The target was a putative toxin-antitoxin system toxin component of the PIN family, from Longimicrobium sp.

Target sequence: MRLVLDTNVLIAAYATRGQCREILDHCLRAHEIVTAEVLLAELDEKLTRKLKFSVESAREVLSLLRSRVELVDPPPLDPPACRDPDDDWVLATAVEADCHCIVTGDKDLLVLHPFRTIAIIPPGSFWRWEASFTSLA

Starting binder sequence: QNIFDEVREQLEILLEDFSSSEAKEEILESFEKIAKKYSSKEFTKSNINNFFQELLIELLDILDEDEEDDEISQKILKAILDLYEKHQ

Predicted starting complex, target first:
């Protein structure tokens, strides 16, 4: 399946050893992860400014992602769905790439589930959702 | 004296100077909800890591682009990651 992992899920996957890291490693092997340059720019900015990653460490994360995931160039989401326009870019990316789901902990995104045909799920529900998706599809 | 008490203490100290009382309350509420969820689970490395991961995601969401509190936000995130590393 095709999916977007939002910026904070990716940060958690690289910053800690938990379910987000397991989800990332699994999806890199078994699914098609989609992102956009606008989302990668947000990731870079959060890694360096909020998490104080060195420029080198942030570059390594971004280089790995660019080599392993599909990049799309979405138009802005129309109409906007979120209070924070940065969250709309997650939706716009998933729409442009015909993704099956978005994995996020962001409550402003989760409340929109389902968005058109796109599931919006928290990381803690991913494995249960994946199992039901492959079972029914 | 457990992981949740250590995190709570750090949040209370660092949030004293936080300018947004709405965000401060949201952080503390989210922390208590997550801590309650994980306090009912076994103290395995997996559960500890998932607690810190879930807390980190919530903090990143709440501590979004607030320029006035950016330095305090960086300190909060560092404190959480330092506690995560301490408990590895």
């Amino acid at each position: 399946m095709r999916l977007v992992l939002d910026t904070n899920v990716l940060i958690a996957a690289y910053a800690t050893r938990g379910q987000c890291r397991e989800i990332l490693d699994h999806c890199l092997r078994a699914h098609e992860i989609v992102t956009a340059e606008v989302l990668l720019a947000e990731l870079d900015e959060k890694l360096t400014r909020k998490l104080k990653f060195s420029v080198e460490s942030a570059r390594e994360v971004l280089s790995l992602l660019r080599s392993r995931v599909e990049l799309v160039d979405p138009p802005p989401l129309d109409p906007p769905a979120c209070r924070d326009p940065d969250d709309d870019w997650v939706l716009a990316t998933a729409v442009e790439a015909d993704c099956h789901c978005i994995v996020t902990g962001d409550k402003d995104l989760l409340v929109l589930h389902p968005f058109r045909t796109i599931a919006i799920i928290p990381p803690g529900s991913f494995w249960r959702w994946e199992a039901s998706f492959t079972s029914l599809a | 004296q457990n992981i949740f008490d250590e995190v709570r203490e750090q949040l209370e100290i660092l949030l004293e100077d936080f300018s947004s009382s709405e965000a401060k309350e949201e952080i503390l509420e989210s922390f208590e909800k997550i801590a309650k969820k994980y306090s009912s689970k076994e103290f395995t490395k997996s559960n500890i890591n998932n607690f810190f991961q879930e807390l980190l995601i919530e903090l990143l969401d709440i501590l979004d682009e607030d320029e006035e509190d950016d330095e305090i936000s960086q300190k909060i995130l560092k404190a959480i990651l330092d506690l995560y590393e301490k408990h590895q």

All structures and outcomes described here were computed from a structural model and remain unverified by experiment.

The first variant, p.Leu60Val + p.Asp61Glu + p.Leu77Ala, was predicted to bind far worse than the starting design. On binder helix 3, Leu60 had rested against target Asn8 and Ile11, and Asp61 against the like-charged target Asp106. On helix 4, Leu77 had contacted target Lys50. The model could not place the variant reliably, so its contacts were unknown. Shortening both leucines may have removed useful nonpolar surface.

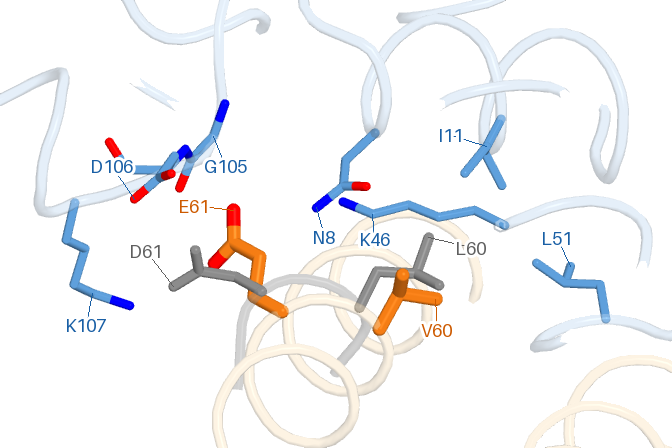
Binder mutations p.Asp61Glu and p.Leu60Val near target Asn8, Ile11 and Asp106, with old side chains gray, new ones orange and target residues blue. Only one of the repeated predictions is pictured each time, with dashes for its possible hydrogen bonds; some don't hold up in repeat predictions, and the text doesn't count them.

With p.Leu60Gln + p.Asp61Leu + p.Glu65Met present, the binder's predicted hold on the target loosened. Gln60 still reached target Asn8 and Ile11, adding a hydrogen bond to the Asn8 backbone. Leu61 lay against target Asn8 and Asp106 without the earlier charge repulsion, and position 65 made no lasting contact before or after. However, binder Leu56 lost target Ala12, and binder Asp70 no longer nestled against target Arg49. These losses may have outweighed the gains.

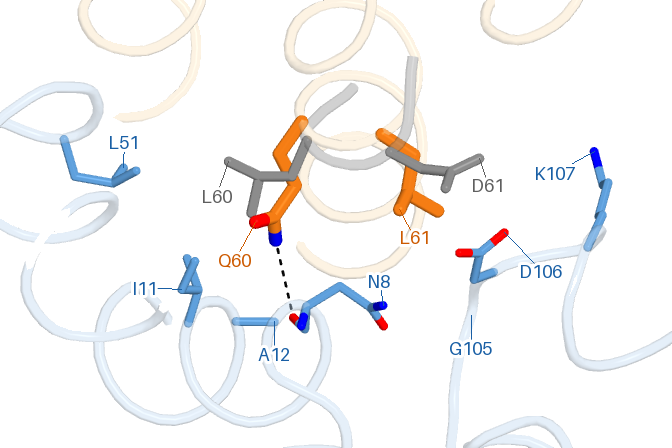
Mutations p.Leu60Gln and p.Asp61Leu near target Asn8, Ile11, Ala12 and Asp106.

Applied to the starting design, p.Gln53Ser favored binding in the model and gave a new best design. On helix 3, Gln53 had lain across target Gly18, Gln19 and Cys20, hydrogen bonding to the backbone of the latter two. Serine only grazed this stretch, and binder Asn49 lost its hydrogen bond to the target Arg17 backbone. The thinner contacts did not explain the gain, though a small side chain may have let the helix settle more comfortably.

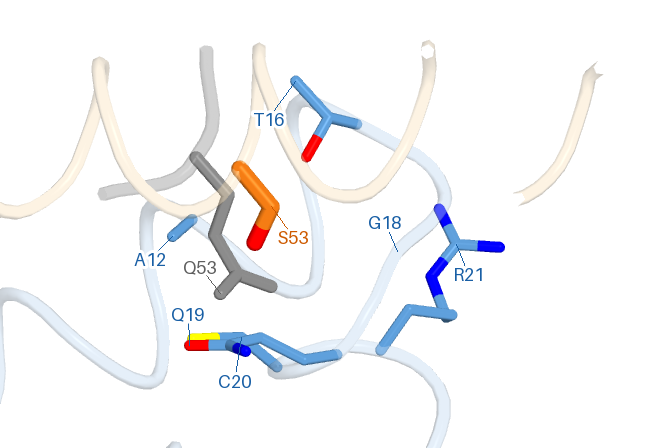
Mutation p.Gln53Ser beside target Gly18, Gln19 and Cys20.

The pair p.Asp61Asn + p.Tyr84Val had little effect on predicted binding and was not kept. Asn61 removed a negative charge beside target Asp106 and formed hydrogen bonds to target Asn8 and the Gly105 backbone. On helix 4, Val84 still touched target Thr16 but lacked the tyrosine's hydrogen bond to the target Arg17 backbone. Binder Gln74, Leu81 and Gln88 also gained contacts. A benefit at 61 may have been offset by a cost at 84.

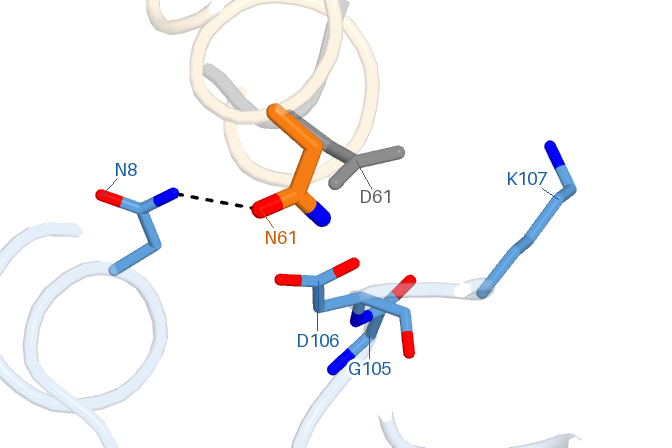
Mutation p.Asp61Asn among target Asn8, Gly105, Asp106 and Lys107.

With p.Glu65Pro + p.Gln74Asn + p.Tyr84Ile, predicted affinity fell. Pro65 traded an unfavorable approach to target Asp108 for contact with target Lys50, but proline tends to distort a helix, and neighboring binder Asp64 lost its salt bridge to target Lys46. Gln74 had spanned target Arg49, Lys50 and Lys52, hydrogen bonding to the Arg49 backbone, whereas the shorter Asn74 reached only Lys50. Ile84 kept target Thr16 but gave up the bond to the Arg17 backbone. Any of these could have contributed.

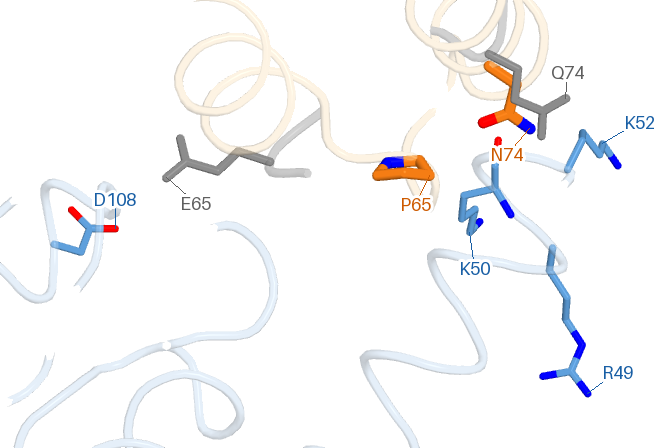
Mutations p.Gln74Asn and p.Glu65Pro near target Arg49, Lys50, Lys52 and Asp108.

The affinity of the p.Asn50His + p.Asp61Arg + p.Leu77Glu variant was estimated to be far lower than that of the best design so far. On helix 3, His50 leaned on target Gly18 and Gln19 without the asparagine's hydrogen bond to the Gln19 backbone. Arg61 touched target Asp106 but brought its positive charge close to target Lys107, exchanging one repulsion for another. Glu77 replaced nonpolar contact with a salt bridge to target Lys50, which binder Asp64 also engaged. The new ion pairs apparently could not compensate.

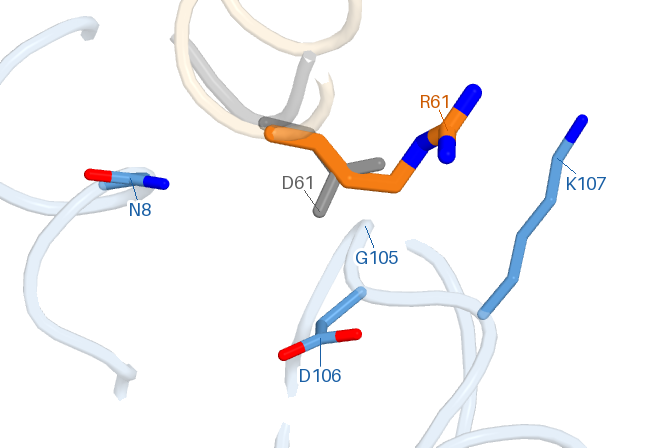
Mutation p.Asp61Arg near target Asp106 and Lys107.

Next came p.Asn50Lys + p.Ser73Arg, which was expected to worsen binding greatly. Lys50 of the binder lost the bond to the target Gln19 backbone and found no stable partner. On helix 4, Ser73 had only brushed target Lys50, and arginine placed a like charge beside it. Binder Asp70 and Leu77 both lost their contacts with that lysine, suggesting that the added charge disturbed the surrounding patch.

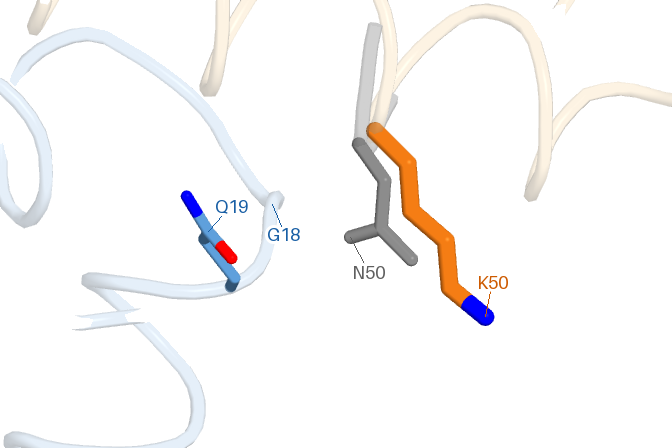
Mutation p.Asn50Lys beside target Gly18 and Gln19.

Once p.Asn49Asp + p.Asp61Asn + p.Glu65Lys was present, the modelled hold on the target tightened, and this variant became the best design so far. Asp49 kept the contact with target Arg17, now with a complementary charge. Asn61 again hydrogen bonded to target Asn8 and the Gly105 backbone, and Lys65 lightly touched target Asp108 where glutamate had presented a like charge. Target Lys107 switched its salt bridge from binder Glu58 to binder Glu26. Less repulsion from the target's aspartates was a plausible cause, although no single mutation could be credited.

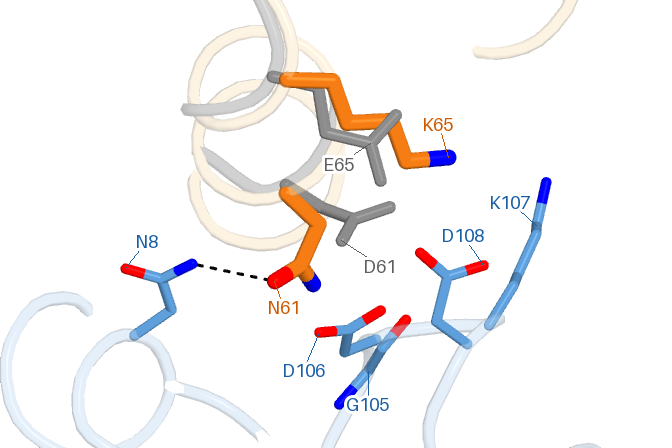
Mutations p.Asp61Asn and p.Glu65Lys near target Asn8, Gly105, Asp106 and Asp108.

Applied to the best design so far, p.Asn50Thr + p.Leu81Trp strongly disfavored binding in the model. Thr50 made no persistent contact, so the bond to the target Gln19 backbone was again missing. On helix 4, Leu81 had skimmed target Ala15 and Leu51, while tryptophan skimmed only Ala15 despite its bulk. Binder Leu77 lost target Leu51, and binder Asn61 lost its close fit against target Gly105. The large ring may have unsettled the neighboring packing.

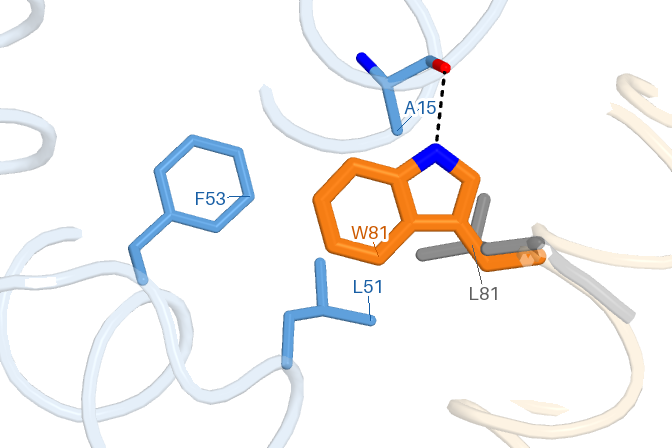
Mutation p.Leu81Trp near target Ala15, Leu51 and Phe53.

The combination p.Glu54Tyr + p.Gln88Leu weakened predicted binding. On helix 3, Glu54 had hardly reached target Gln19, whereas tyrosine lay against it and formed a hydrogen bond. Position 88, at the binder's C-terminus, stayed off the target with either side chain. The contacts offered no explanation for the decline.

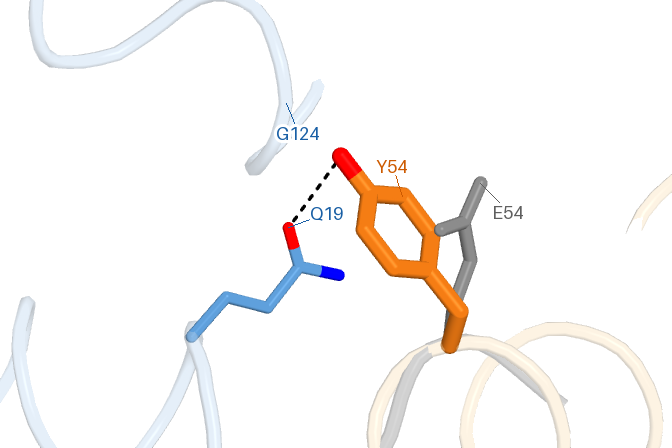
Mutation p.Glu54Tyr near target Gln19 and Gly124.

With p.Leu56Arg + p.Leu77Met, computed affinity fell sharply. Leu56 on helix 3 had covered target Ala12. Arginine instead lay against target Thr16 and hydrogen bonded to it and to the backbone of target Ala12 and Tyr14. Met77 kept target Leu51 but lost target Lys50. Although binder Ile57, Glu58 and Leu63 gained contacts, burying a charge at a nonpolar spot may have cost more than the new bonds returned.

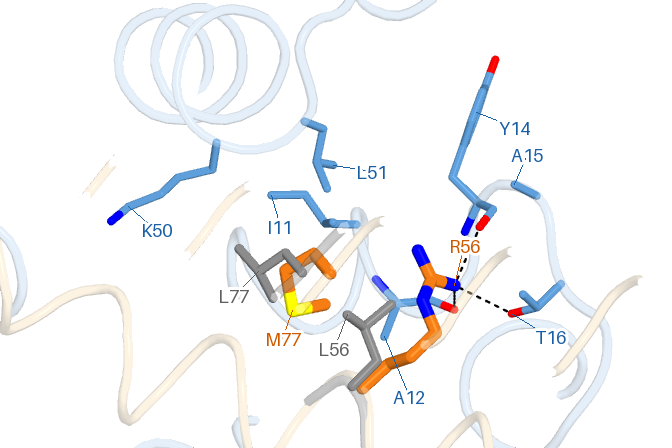
Mutations p.Leu56Arg and p.Leu77Met near target Ala12, Tyr14, Thr16, Lys50 and Leu51.

The p.Ser20Asn + p.Ile57Val variant's affinity was estimated to be higher than that of the best design so far, and both mutations were carried forward. Binder position 20, in a loop, had no regular target contact in either form. On helix 3, Ile57 had pressed against target Asn8 and Val9, while the smaller valine lightly touched those and target Ala12, Cys20 and Gly105. Binder Glu58 regained its salt bridge to target Lys107, and binder Lys45 no longer sat close to the like-charged target Arg17. Valine may have allowed better seating, but it was not tested alone.

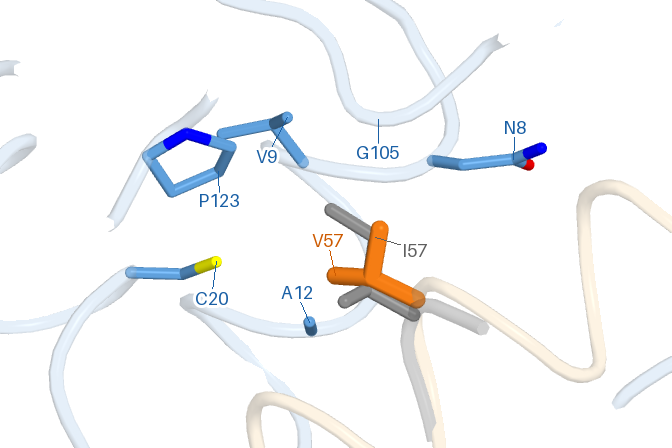
Mutation p.Ile57Val among target Asn8, Val9, Ala12, Cys20 and Gly105.

The single mutation p.Ser53His tended to worsen binding in the model. In the best design so far, Ser53 sat against target Gly18 and hydrogen bonded to the Cys20 backbone. Histidine kept these interactions, extended to target Ala12, and added bonds to target Thr16 and the Arg17 backbone. Yet binder Asn50 lost its bond to target Gln19, and binder Glu58 its salt bridge to target Lys107. The ring seemed to win its own contacts at its neighbors' expense.

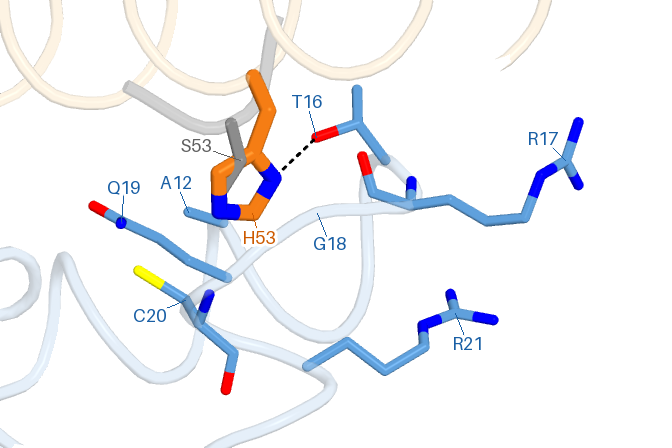
Mutation p.Ser53His near target Ala12, Thr16, Arg17, Gly18 and Cys20.

With p.Glu26Lys + p.Leu56Ser + p.Leu63Tyr in place, the predicted hold loosened greatly. Reversing the charge at position 26 on helix 2 removed the salt bridge to target Lys107. Ser56 made only glancing contact with target Ala12 and Thr16, where leucine had fitted against Ala12. Tyr63, like the leucine before it, scarcely reached target Lys50. The changes at 26 and 56 were the likelier causes, and binder Asp64 also came close to the like-charged target Glu42.

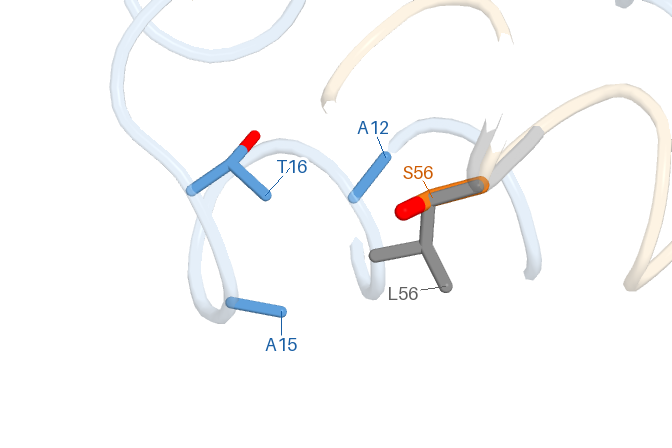
Mutation p.Leu56Ser near target Ala12, Ala15 and Thr16.

Applied alone, p.Ser53Arg was computed to disfavor binding strongly. Serine had fitted against target Gly18 and the Cys20 backbone, but with arginine the model found no dependable arrangement of the complex. Together with the glutamine and histidine results, this suggested that the site had little room for a large side chain.

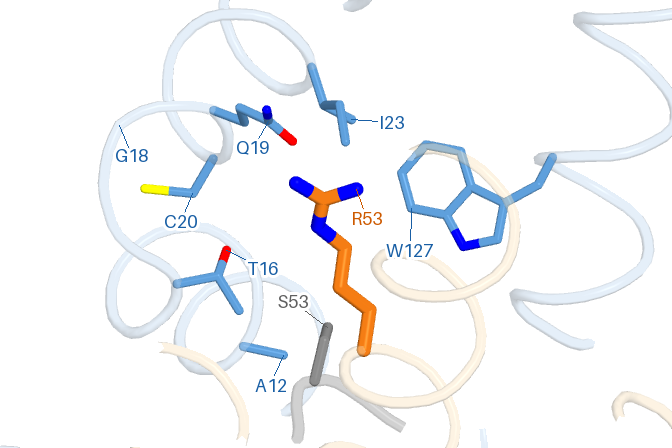
Mutation p.Ser53Arg near target Gly18, Gln19, Cys20, Ile23 and Trp127.

The mutation p.Asp64Asn weakened modelled binding. On helix 3, Asp64 had hydrogen bonded to target Asn8 and formed a salt bridge with target Lys46. Asparagine kept the hydrogen bond and still touched the lysine, but could not pair with its charge. Because the two side chains are so similar in shape, the negative charge was probably what mattered. A new salt bridge from binder Lys65 to target Asp87 did not make up for it.

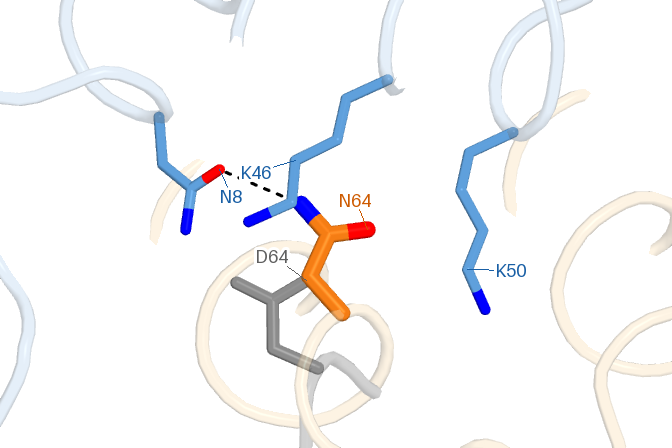
Mutation p.Asp64Asn near target Asn8, Lys46 and Lys50.

With p.Leu63Ala, predicted affinity stayed about where it was, and the mutation was not kept. Both side chains on helix 3 only brushed target Lys50, although binder Leu77 lost its contact with that lysine. The leucine at 63 seemed to contribute little to the interface.

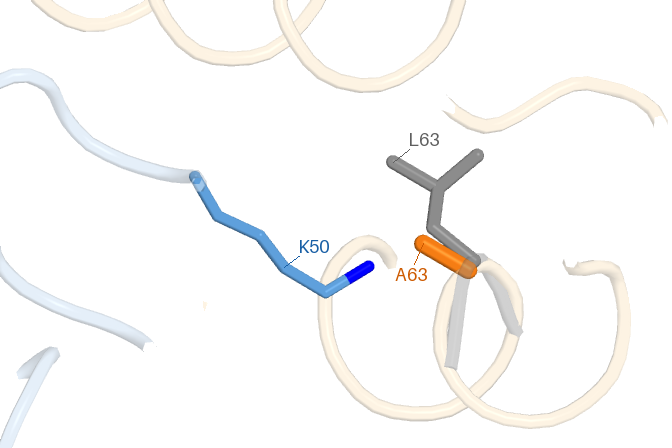
Mutation p.Leu63Ala beside target Lys50.

The affinity of the p.Asp49Ser + p.Tyr84Met variant was estimated to be lower than that of the best design so far. Ser49 still touched target Arg17 but offered it no opposite charge. Met84 lay against target Ala15 and Thr16 and, like valine and isoleucine earlier, lacked the hydrogen bond to the Arg17 backbone. Either change could have weakened the grip on this target loop.

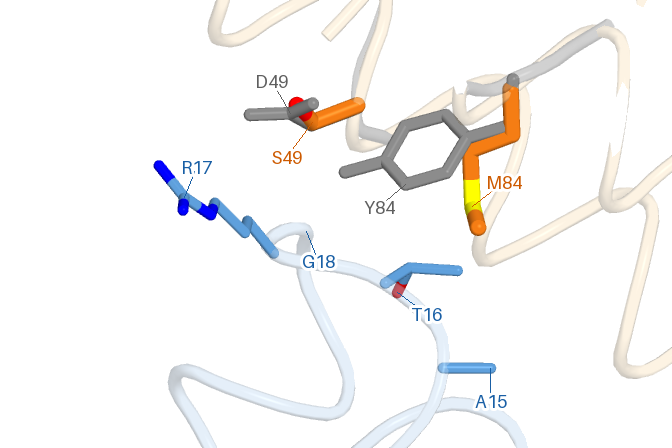
Mutations p.Tyr84Met and p.Asp49Ser near target Ala15, Thr16, Arg17 and Gly18.

The best design overall carried p.Ser20Asn + p.Asn49Asp + p.Gln53Ser + p.Ile57Val + p.Asp61Asn + p.Glu65Lys. It was predicted to bind far better than the starting design, with a confidently modelled interface.

Final binder sequence: QNIFDEVREQLEILLEDFSNSEAKEEILESFEKIAKKYSSKEFTKSNIDNFFSELLVELLNILDKDEEDDEISQKILKAILDLYEKHQ

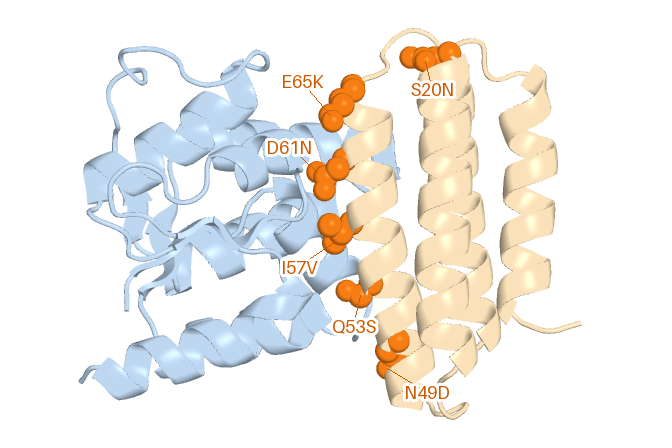
The final complex, with the target pale blue, the binder pale orange and side chains that differ from the start shown as orange spheres.

The predictions favored a binder that met this target mainly through helices 3 and 4. Along the target's Thr16 to Cys20 stretch, they favored a small serine at binder position 53, with Asn50 and Tyr84 bonding to the target backbone and Asp49 beside target Arg17. Leucines at binder positions 56, 60 and 77 supplied nonpolar contact with target Ala12, Ile11 and Leu51, respectively, and valine suited 57. Every replacement of Asn50 or these leucines came in a poorer variant, though always alongside other mutations.

The favored charges complemented their surroundings: binder Asp64 faced target Lys46, Asp70 faced target Arg49 and Lys50, Glu26 and Glu58 faced target Lys107, and Lys65 formed a salt bridge with target Asp108. A neutral hydrogen-bonding asparagine suited binder position 61, and Gln74 had the length to reach target Lys52. The predictions argued most directly against bulk at 53 and loss of the charge at 64, and less directly against positive charge near target Lys50 or Lys107 and polar substitutes for the interface leucines. Extra hydrogen bonds alone were no assurance of better predicted binding.